The target is the cell shape determination protein CcmA from Bacillota, possibly a single domain of it. Its binding site spans several β-strands and their connecting loops.

Target sequence: MSVRTITEDTVIDNICYDDLIVTSGANVTLKGTLYGNVDVKDNSHFQLNGIMRGNLFVSGSATAEITGSIFADEILDSGRLTIYGLVTSKSGPYHANMRPGAYVNMILH

Starting minibinder, 82 residues: HMTKEELEKKLDKIGKKINKIPKKRRKLGPDKPIRFYFYYDDDGDFYFHFESDDEDEKKMMIELFELVKEFFKALRELDKLL

The predicted pose of the binder on its target:
């Protein structure tokens, strides 16, 4: 596993095992499957249409939109996270803009 | 005994099925997000809890949870190969 810093608009439509840092105003669209964490910073946007297994961090100047599914241990939203799809995490509830049709859960032990 | 490539294809297939369920639900016009809870026991088995009086919602939630169980089962097998 490695960290991949993305500073330009990028579409990922394959299987990715990296942790992602989305920064420098980049628009990143994930259509494939990610096994790793995503950190969205610096006025960037993360669009999840596919599947991710990992943690999502959205900084105060950043945005994210989830039409696919996240299977997380932790989601930290200090920015604007909009959820249309499925979000699961151990921590909850999320402070996010949840749209009609979204599935949101919290794992209880 | 599945290979890494076979497991990756299986996870992709299951994930696509999972992603169709929220899309299908949005077409039916639900007013609010569904909150549900799932957990796993000491043996790693998944359990879920939700409440609904709507039979169409119940069917979609059961389908979704079965897919999520299969996804995590396949994911655990992939983790053994990584």
């Amino acid at each position: 596993m490695s960290v991949r810093t993305i500073t330009e608009d990028t579409v990922i439509d394959n299987i990715c095992y990296d942790d992602l840092i989305v920064t420098s105003g980049a628009n990143v669209t994930l259509k494939g499957t990610l096994y790793g964490n995503v950190d969205v910073k610096d006025n960037s946007h993360f669009q999840l249409n596919g599947i991710m297994r990992g943690n999502l961090f959205v900084s105060g100047s950043a945005t994210a939109e989830i039409t696919g599914s996240i299977f997380a241990d932790e989601i930290l939203d200090s920015g604007r996270l909009t959820i249309y799809g499925l979000v699961t995490s151990k921590s909850g509830p999320y402070h996010a803009n949840m749209r009609p049709g979204a599935y949101v859960n919290m794992i209880l032990h | 005994h599945m290979t890494k490539e076979e497991l990756e294809k299986k996870l992709d297939k299951i994930g696509k099925k999972i992603n169709k369920i929220p899309k299908k639900r949005r077409k039916l016009g639900p007013d609010k997000p569904i909150r549900f809870y799932f957990y796993y026991d000491d043996d790693g088995d998944f359990y879920f809890h939700f409440e609904s009086d709507d039979e169409d919602e119940k069917k979609m939630m059961i389908e979704l949870f079965e897919l999520v169980k299969e996804f995590f089962k396949a994911l655990r097998e992939l983790d053994k190969l990584l």

At the outset, the binder's first helix runs from target Tyr17 past Ser69 to Tyr103. Its second helix covers target Tyr35, Ile51, Phe71 and Leu86, while a binder loop pairs backbones with target Ala102 and Val104. All structures and binding outcomes here are model predictions, not laboratory measurements.

Each mutant is made from, and compared with, the template, meaning the best design so far. Mutations always refer to the binder.

## Mutant 1

Problem: What happens when Y40H, in the binder's first strand, is combined with F72M in its second helix?

Solution: The mutant ranks lower. Binder position 40 only grazes the target either way, while Met72 keeps the contact with target Phe71 and adds Leu108. The first helix loses contacts with target Ser69, Gly85 and Tyr103, but neither mutation can be blamed alone.

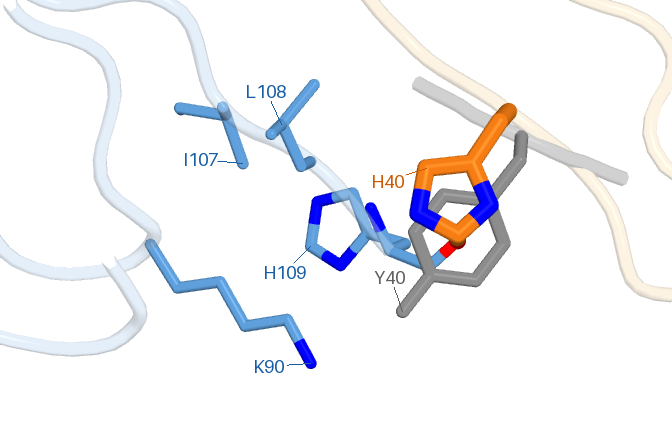
Y40H beside target Lys90, Ile107, Leu108 and His109, with the old side chain gray, the new one orange and target residues blue. Here and below, any dashes link polar atoms that lie close in one sampled model; some don't hold up in repeat predictions, and the text doesn't count them.

## Mutant 2

Problem: E8V removes a charge from the first helix. Does it matter?

Solution: Computed binding stays about level. Valine still touches target Ile15 but trades a hydrogen bond to Tyr17 for packing on Tyr35. Gains and losses may cancel, and the template stays.

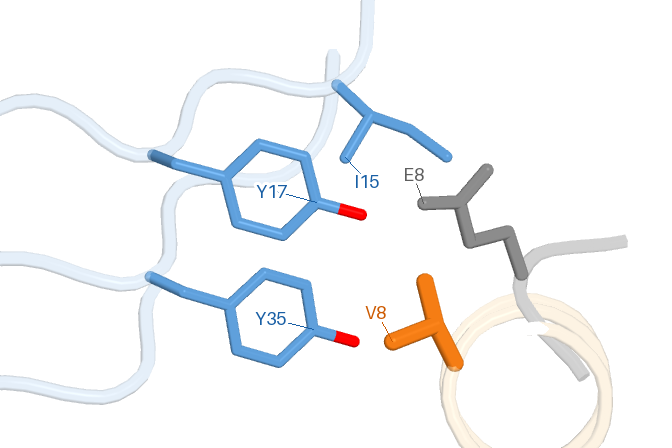
E8V with target Ile15, Tyr17 and Tyr35.

## Mutant 3

Problem: How do R25K in the first helix and P33Y in the loop fare together?

Solution: They are predicted to diminish binding. Binder Arg25 lies against target Tyr103 and hydrogen-bonds to the Gly101 backbone, whereas lysine merely brushes Pro100. Binder Tyr33 keeps target Met98 but swaps Ala102 for Tyr103. Losing arginine's flat, hydrogen-bonding tip may matter, though it is not tested alone.

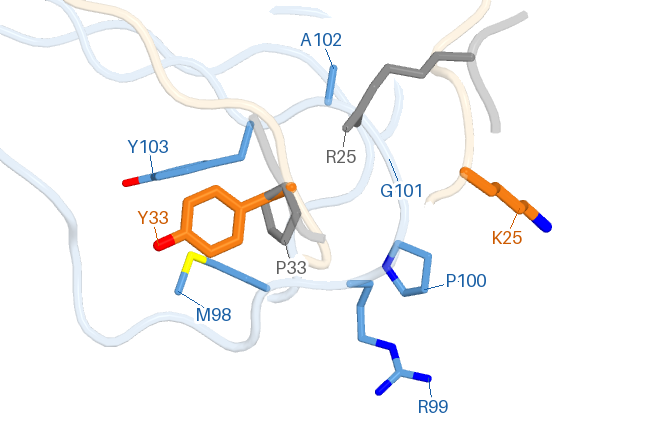
R25K and P33Y with the target stretch from Met98 to Tyr103.

## Mutant 4

Problem: M61F puts an aromatic ring on the second helix. What follows?

Solution: Computed binding goes down. Both side chains contact target Tyr103, but with phenylalanine the first helix loses contacts with target Tyr84, Gly85 and Tyr103. The rigid ring may crowd a junction that flexible methionine fits.

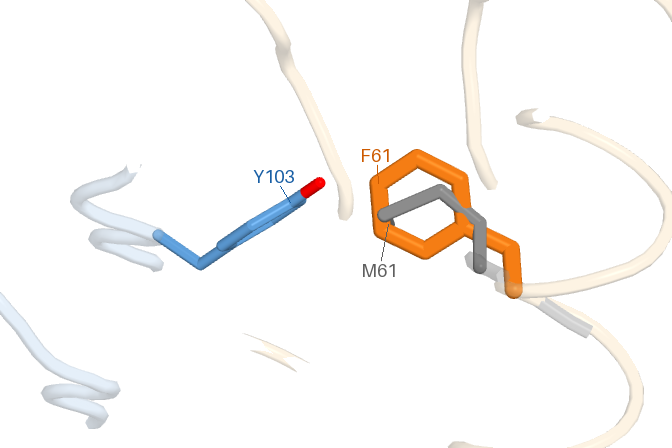
M61F with target Tyr103.

## Mutant 5

Problem: What does N19F, a polar-to-aromatic change in the first helix, do?

Solution: The mutant is less likely to bind, by the model. Binder Asn19 hydrogen-bonds to the backbones of target Asn49, Gly50 and Ser69, and to the Ser69 side chain. Phenylalanine rests on target Thr67 and Gly68 but cannot supply those bonds, which probably explains the drop.

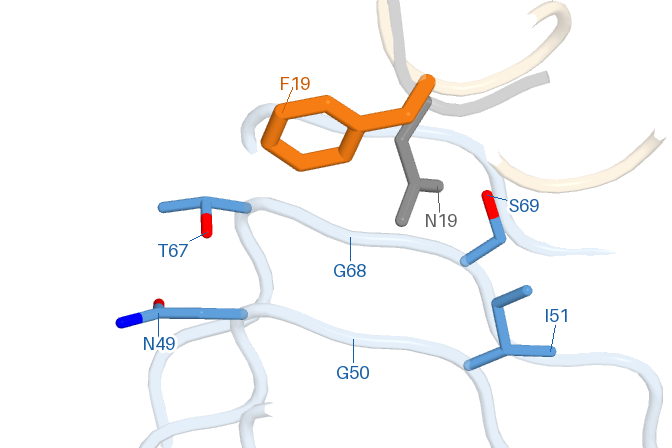
N19F with target Asn49, Gly50, Thr67, Gly68 and Ser69.

## Mutant 6

Problem: D79E lengthens an acidic side chain late in the second helix. What is the effect?

Solution: It is predicted to boost binding and joins the template. Aspartate has no stable target partner, while glutamate forms a salt bridge with target Arg53. The extra methylene apparently brings the charges within reach.

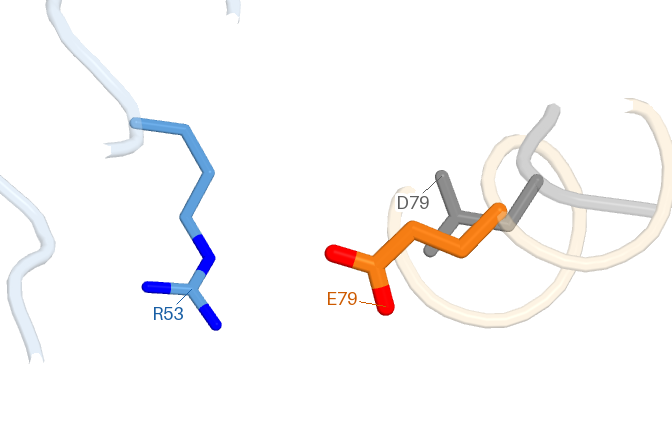
D79E with target Arg53.

## Mutant 7

Problem: What comes of changing both helices, with P22E and L78V?

Solution: The mutant ranks far lower. Binder Pro22 sits against target Gly85 and Tyr103, whereas glutamate only skims that area. Binder position 78 moves from target Tyr35 to Tyr17. The whole binder shifts, and its Asn19 loses bonds to the target backbone. Charge may suit the proline's niche poorly, but either mutation could contribute.

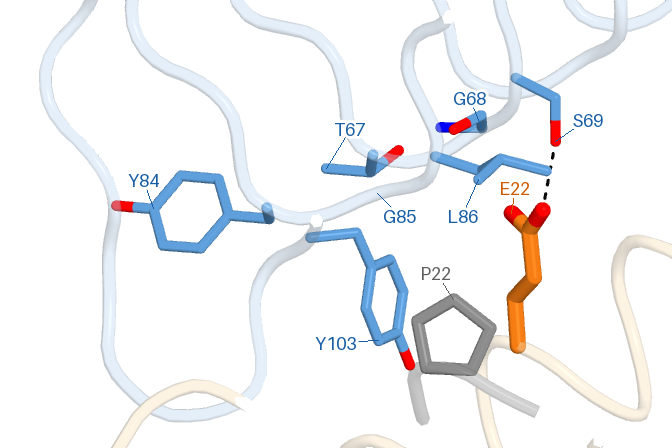
P22E with target Thr67, Ser69, Gly85, Leu86 and Tyr103.

## Mutant 8

Problem: I34L moves a side-chain branch in the loop. How does the ranking respond?

Solution: It hardly moves, so isoleucine stays. Leucine preserves the backbone bonds to target Ala102 and Val104 and the packing on Tyr103, suggesting that either shape serves. The salt bridge to target Arg53 disappears without an evident cost.

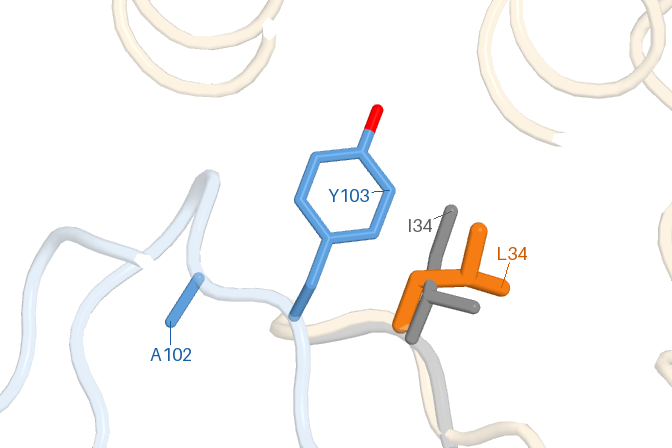
I34L with target Ala102 and Tyr103.

## Mutant 9

Problem: What does K4V do at the start of the first helix?

Solution: Predicted binding is much the same, and the template is kept. Lysine's long chain lies on target Tyr17, which valine scarcely reaches, so this contact seems to count for little.

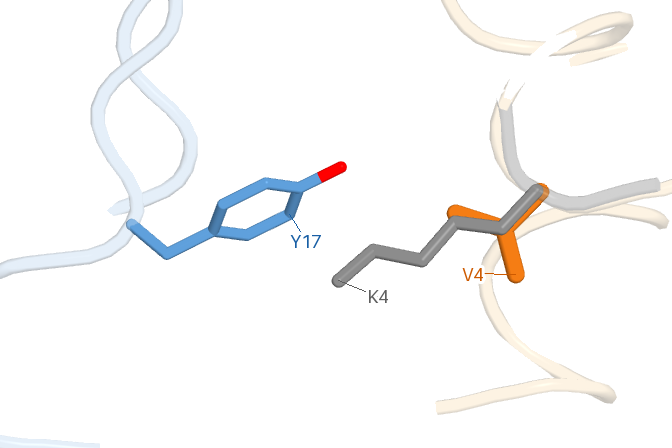
K4V with target Tyr17.

## Mutant 10

Problem: R35Y exchanges a loop charge for a ring. How does it fare?

Solution: Computed binding goes up, and R35Y is carried forward. Arginine only brushes target Val104, while tyrosine packs against both Val104 and Met106, nonpolar partners that plausibly suit a ring. Nearby, binder Pro30 gains a contact with target Gly101, and binder Lys32 forms a backbone hydrogen bond with that glycine.

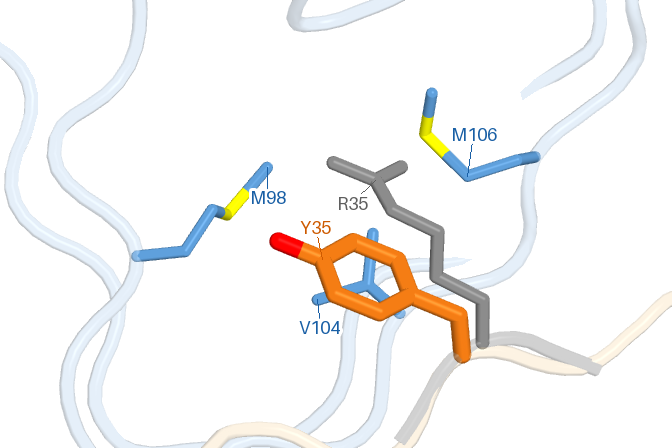
R35Y with target Met98, Val104 and Met106.

## Mutant 11

Problem: M60L and V68L place two leucines in the second helix. What results?

Solution: The mutant is more likely to bind, by the model, and becomes the template. Binder position 60 still grazes target Tyr103, and position 68 still meets target Phe71. Binder Tyr39 gains target Ile107 as some first-helix contacts vanish. The contacts give no clear explanation, and neither leucine earns sole credit.

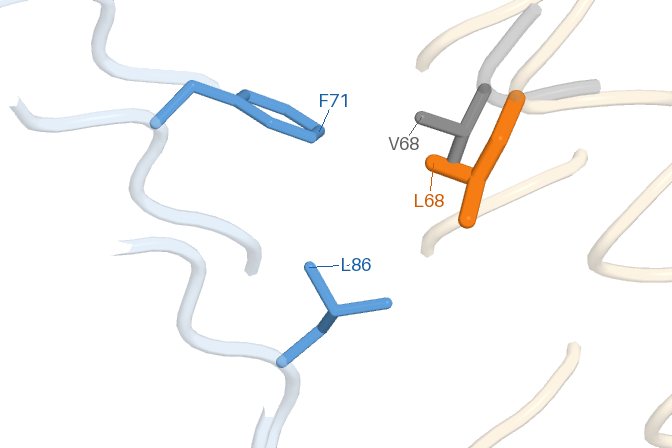
V68L with target Phe71 and Leu86.

## Mutant 12

Problem: What if P22V replaces the first helix's proline with valine?

Solution: The mutant ranks lower. Valine retains target Gly85 and Tyr103, but the surroundings rearrange: binder Ile21 leaves target Tyr103 and binder Pro30 leaves target Gly101, although binder Arg25 gains hydrogen bonds. Proline may matter for the local shape it imposes.

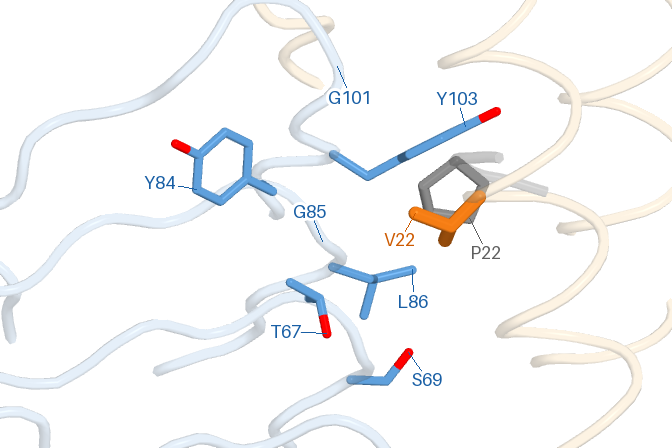
P22V with target Gly85, Gly101 and Tyr103.

## Mutant 13

Problem: How does a larger side chain, P22L, do at the same position?

Solution: It is predicted to diminish binding. Leucine adds contacts with target Gly68 and Leu86, yet binder Asn19 loses its bonds to the backbones of target Gly50 and Ser69. Compact proline seems to accommodate its neighbors better than any replacement tried.

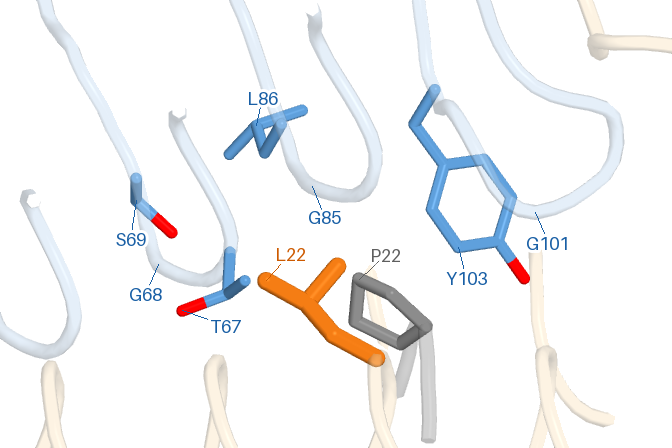
P22L with target Gly68, Ser69, Gly85, Leu86 and Tyr103.

## Mutant 14

Problem: F36R exchanges a loop ring for a charge. How does it fare?

Solution: Computed binding goes down sharply. Binder Phe36 lies across target Tyr103, Val104 and Asn105 and pairs with the Val104 backbone. Arginine keeps only a faint touch on target Asn105, and the loop's contacts with target Gly101 go too. The ring probably anchors this loop.

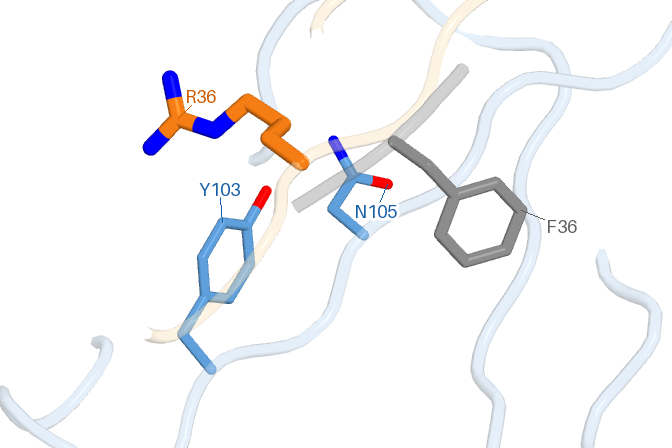
F36R with target Tyr103 and Asn105, the old binder superimposed on the new pose.

## Mutant 15

Problem: What does L82M do at the binder's last residue?

Solution: The mutant ranks about level and is not adopted. Both side chains rest on target Tyr17, which appears to accept either nonpolar partner.

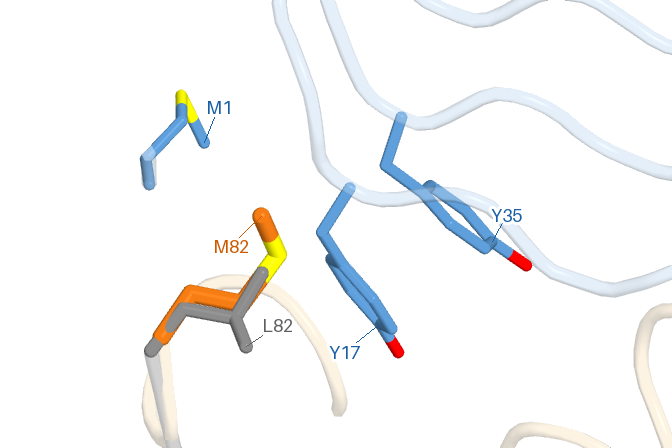
L82M with target Met1, Tyr17 and Tyr35.

## Mutant 16

Problem: D31Y replaces an acidic loop residue with an aromatic one. What follows?

Solution: The mutant is far less likely to bind, by the model. Both residues make only glancing contact around target Pro100, but binder Pro30 and Lys32 lose their hold on target Gly101. Aspartate often stabilizes turns and may be shaping this loop.

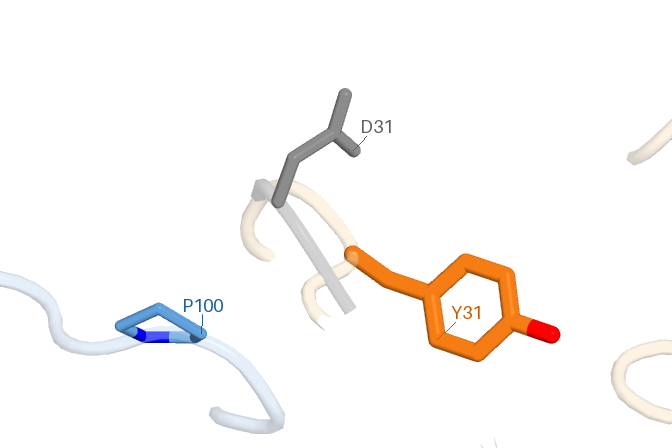
D31Y with target Pro100.

## Mutant 17

Problem: F36L makes an aromatic loop position aliphatic. What is the effect?

Solution: It ranks far lower. Leucine keeps target Tyr103 and bonds to the Val104 and Met106 backbones, but no longer packs against Val104 or Asn105. The loop again loses contacts with target Gly101. Being nonpolar seems insufficient without the ring's broad face.

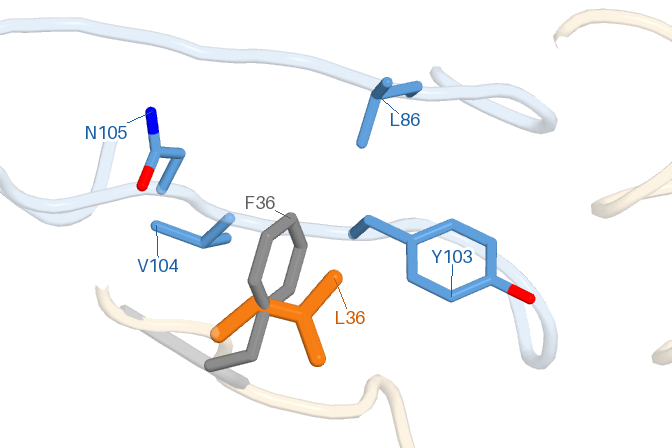
F36L with target Leu86, Tyr103, Val104 and Asn105.

## Mutant 18

Problem: What happens with K4L in the first helix plus Y35N in the loop?

Solution: The pair is predicted to diminish binding greatly. Binder Leu4 hardly reaches target Tyr17, Asn35 gives up target Val104, and the backbone bond to target Gly101 breaks. Since K4V weakens the same Tyr17 contact harmlessly, Y35N is the likelier cause, though unproven.

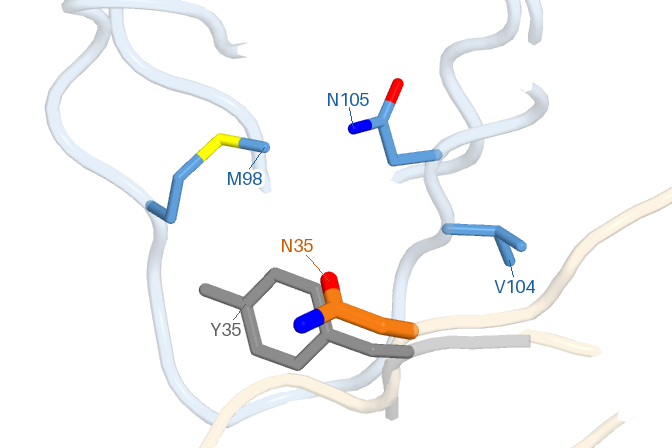
Y35N with target Met98, Val104 and Asn105.

## Mutant 19

Problem: L60S puts a small polar residue in the second helix. Does it matter?

Solution: Computed binding goes down. Neither residue does more than graze target Tyr103, so direct contact explains little. Elsewhere, binder Tyr39 loses target Ile107 while other contacts form. Leucine may support the binder's own packing.

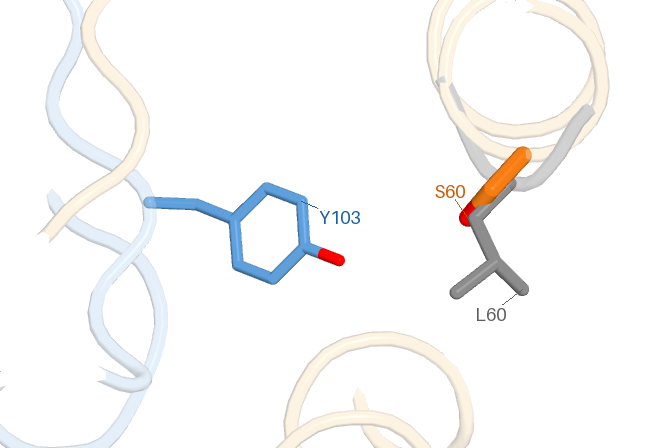
L60S with target Tyr103.

## What the target wants

The best design is mutant 11, which carries R35Y, M60L, V68L and D79E. It ranks far higher than the start, and its interface is confidently predicted.

Final sequence: HMTKEELEKKLDKIGKKINKIPKKRRKLGPDKPIYFYFYYDDDGDFYFHFESDDEDEKKLMIELFELLKEFFKALRELEKLL

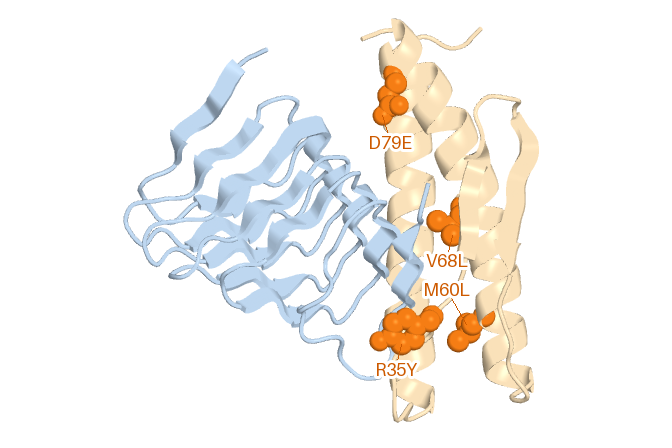
The final complex, with the target pale blue, the binder pale orange and side chains that differ from the start as orange spheres.

The predictions favor a binder loop that pairs backbones with target Gly101, Ala102 and Val104, with aromatic rings at binder positions 35 and 36 and Asp31 retained. In the first helix, they favor Asn19 for hydrogen bonding, Pro22 for shape and perhaps Arg25. In the second, they favor flexible Met61, leucines at 60 and 68 taken together, and a glutamate at 79 that can reach target Arg53.

Binder positions 4, 8, 34 and 82 tolerate the single mutations tried. The changes to avoid, by the model, are removing either loop ring, replacing Pro22, putting serine at 60, and introducing bulky rings at 19, 31 or 61.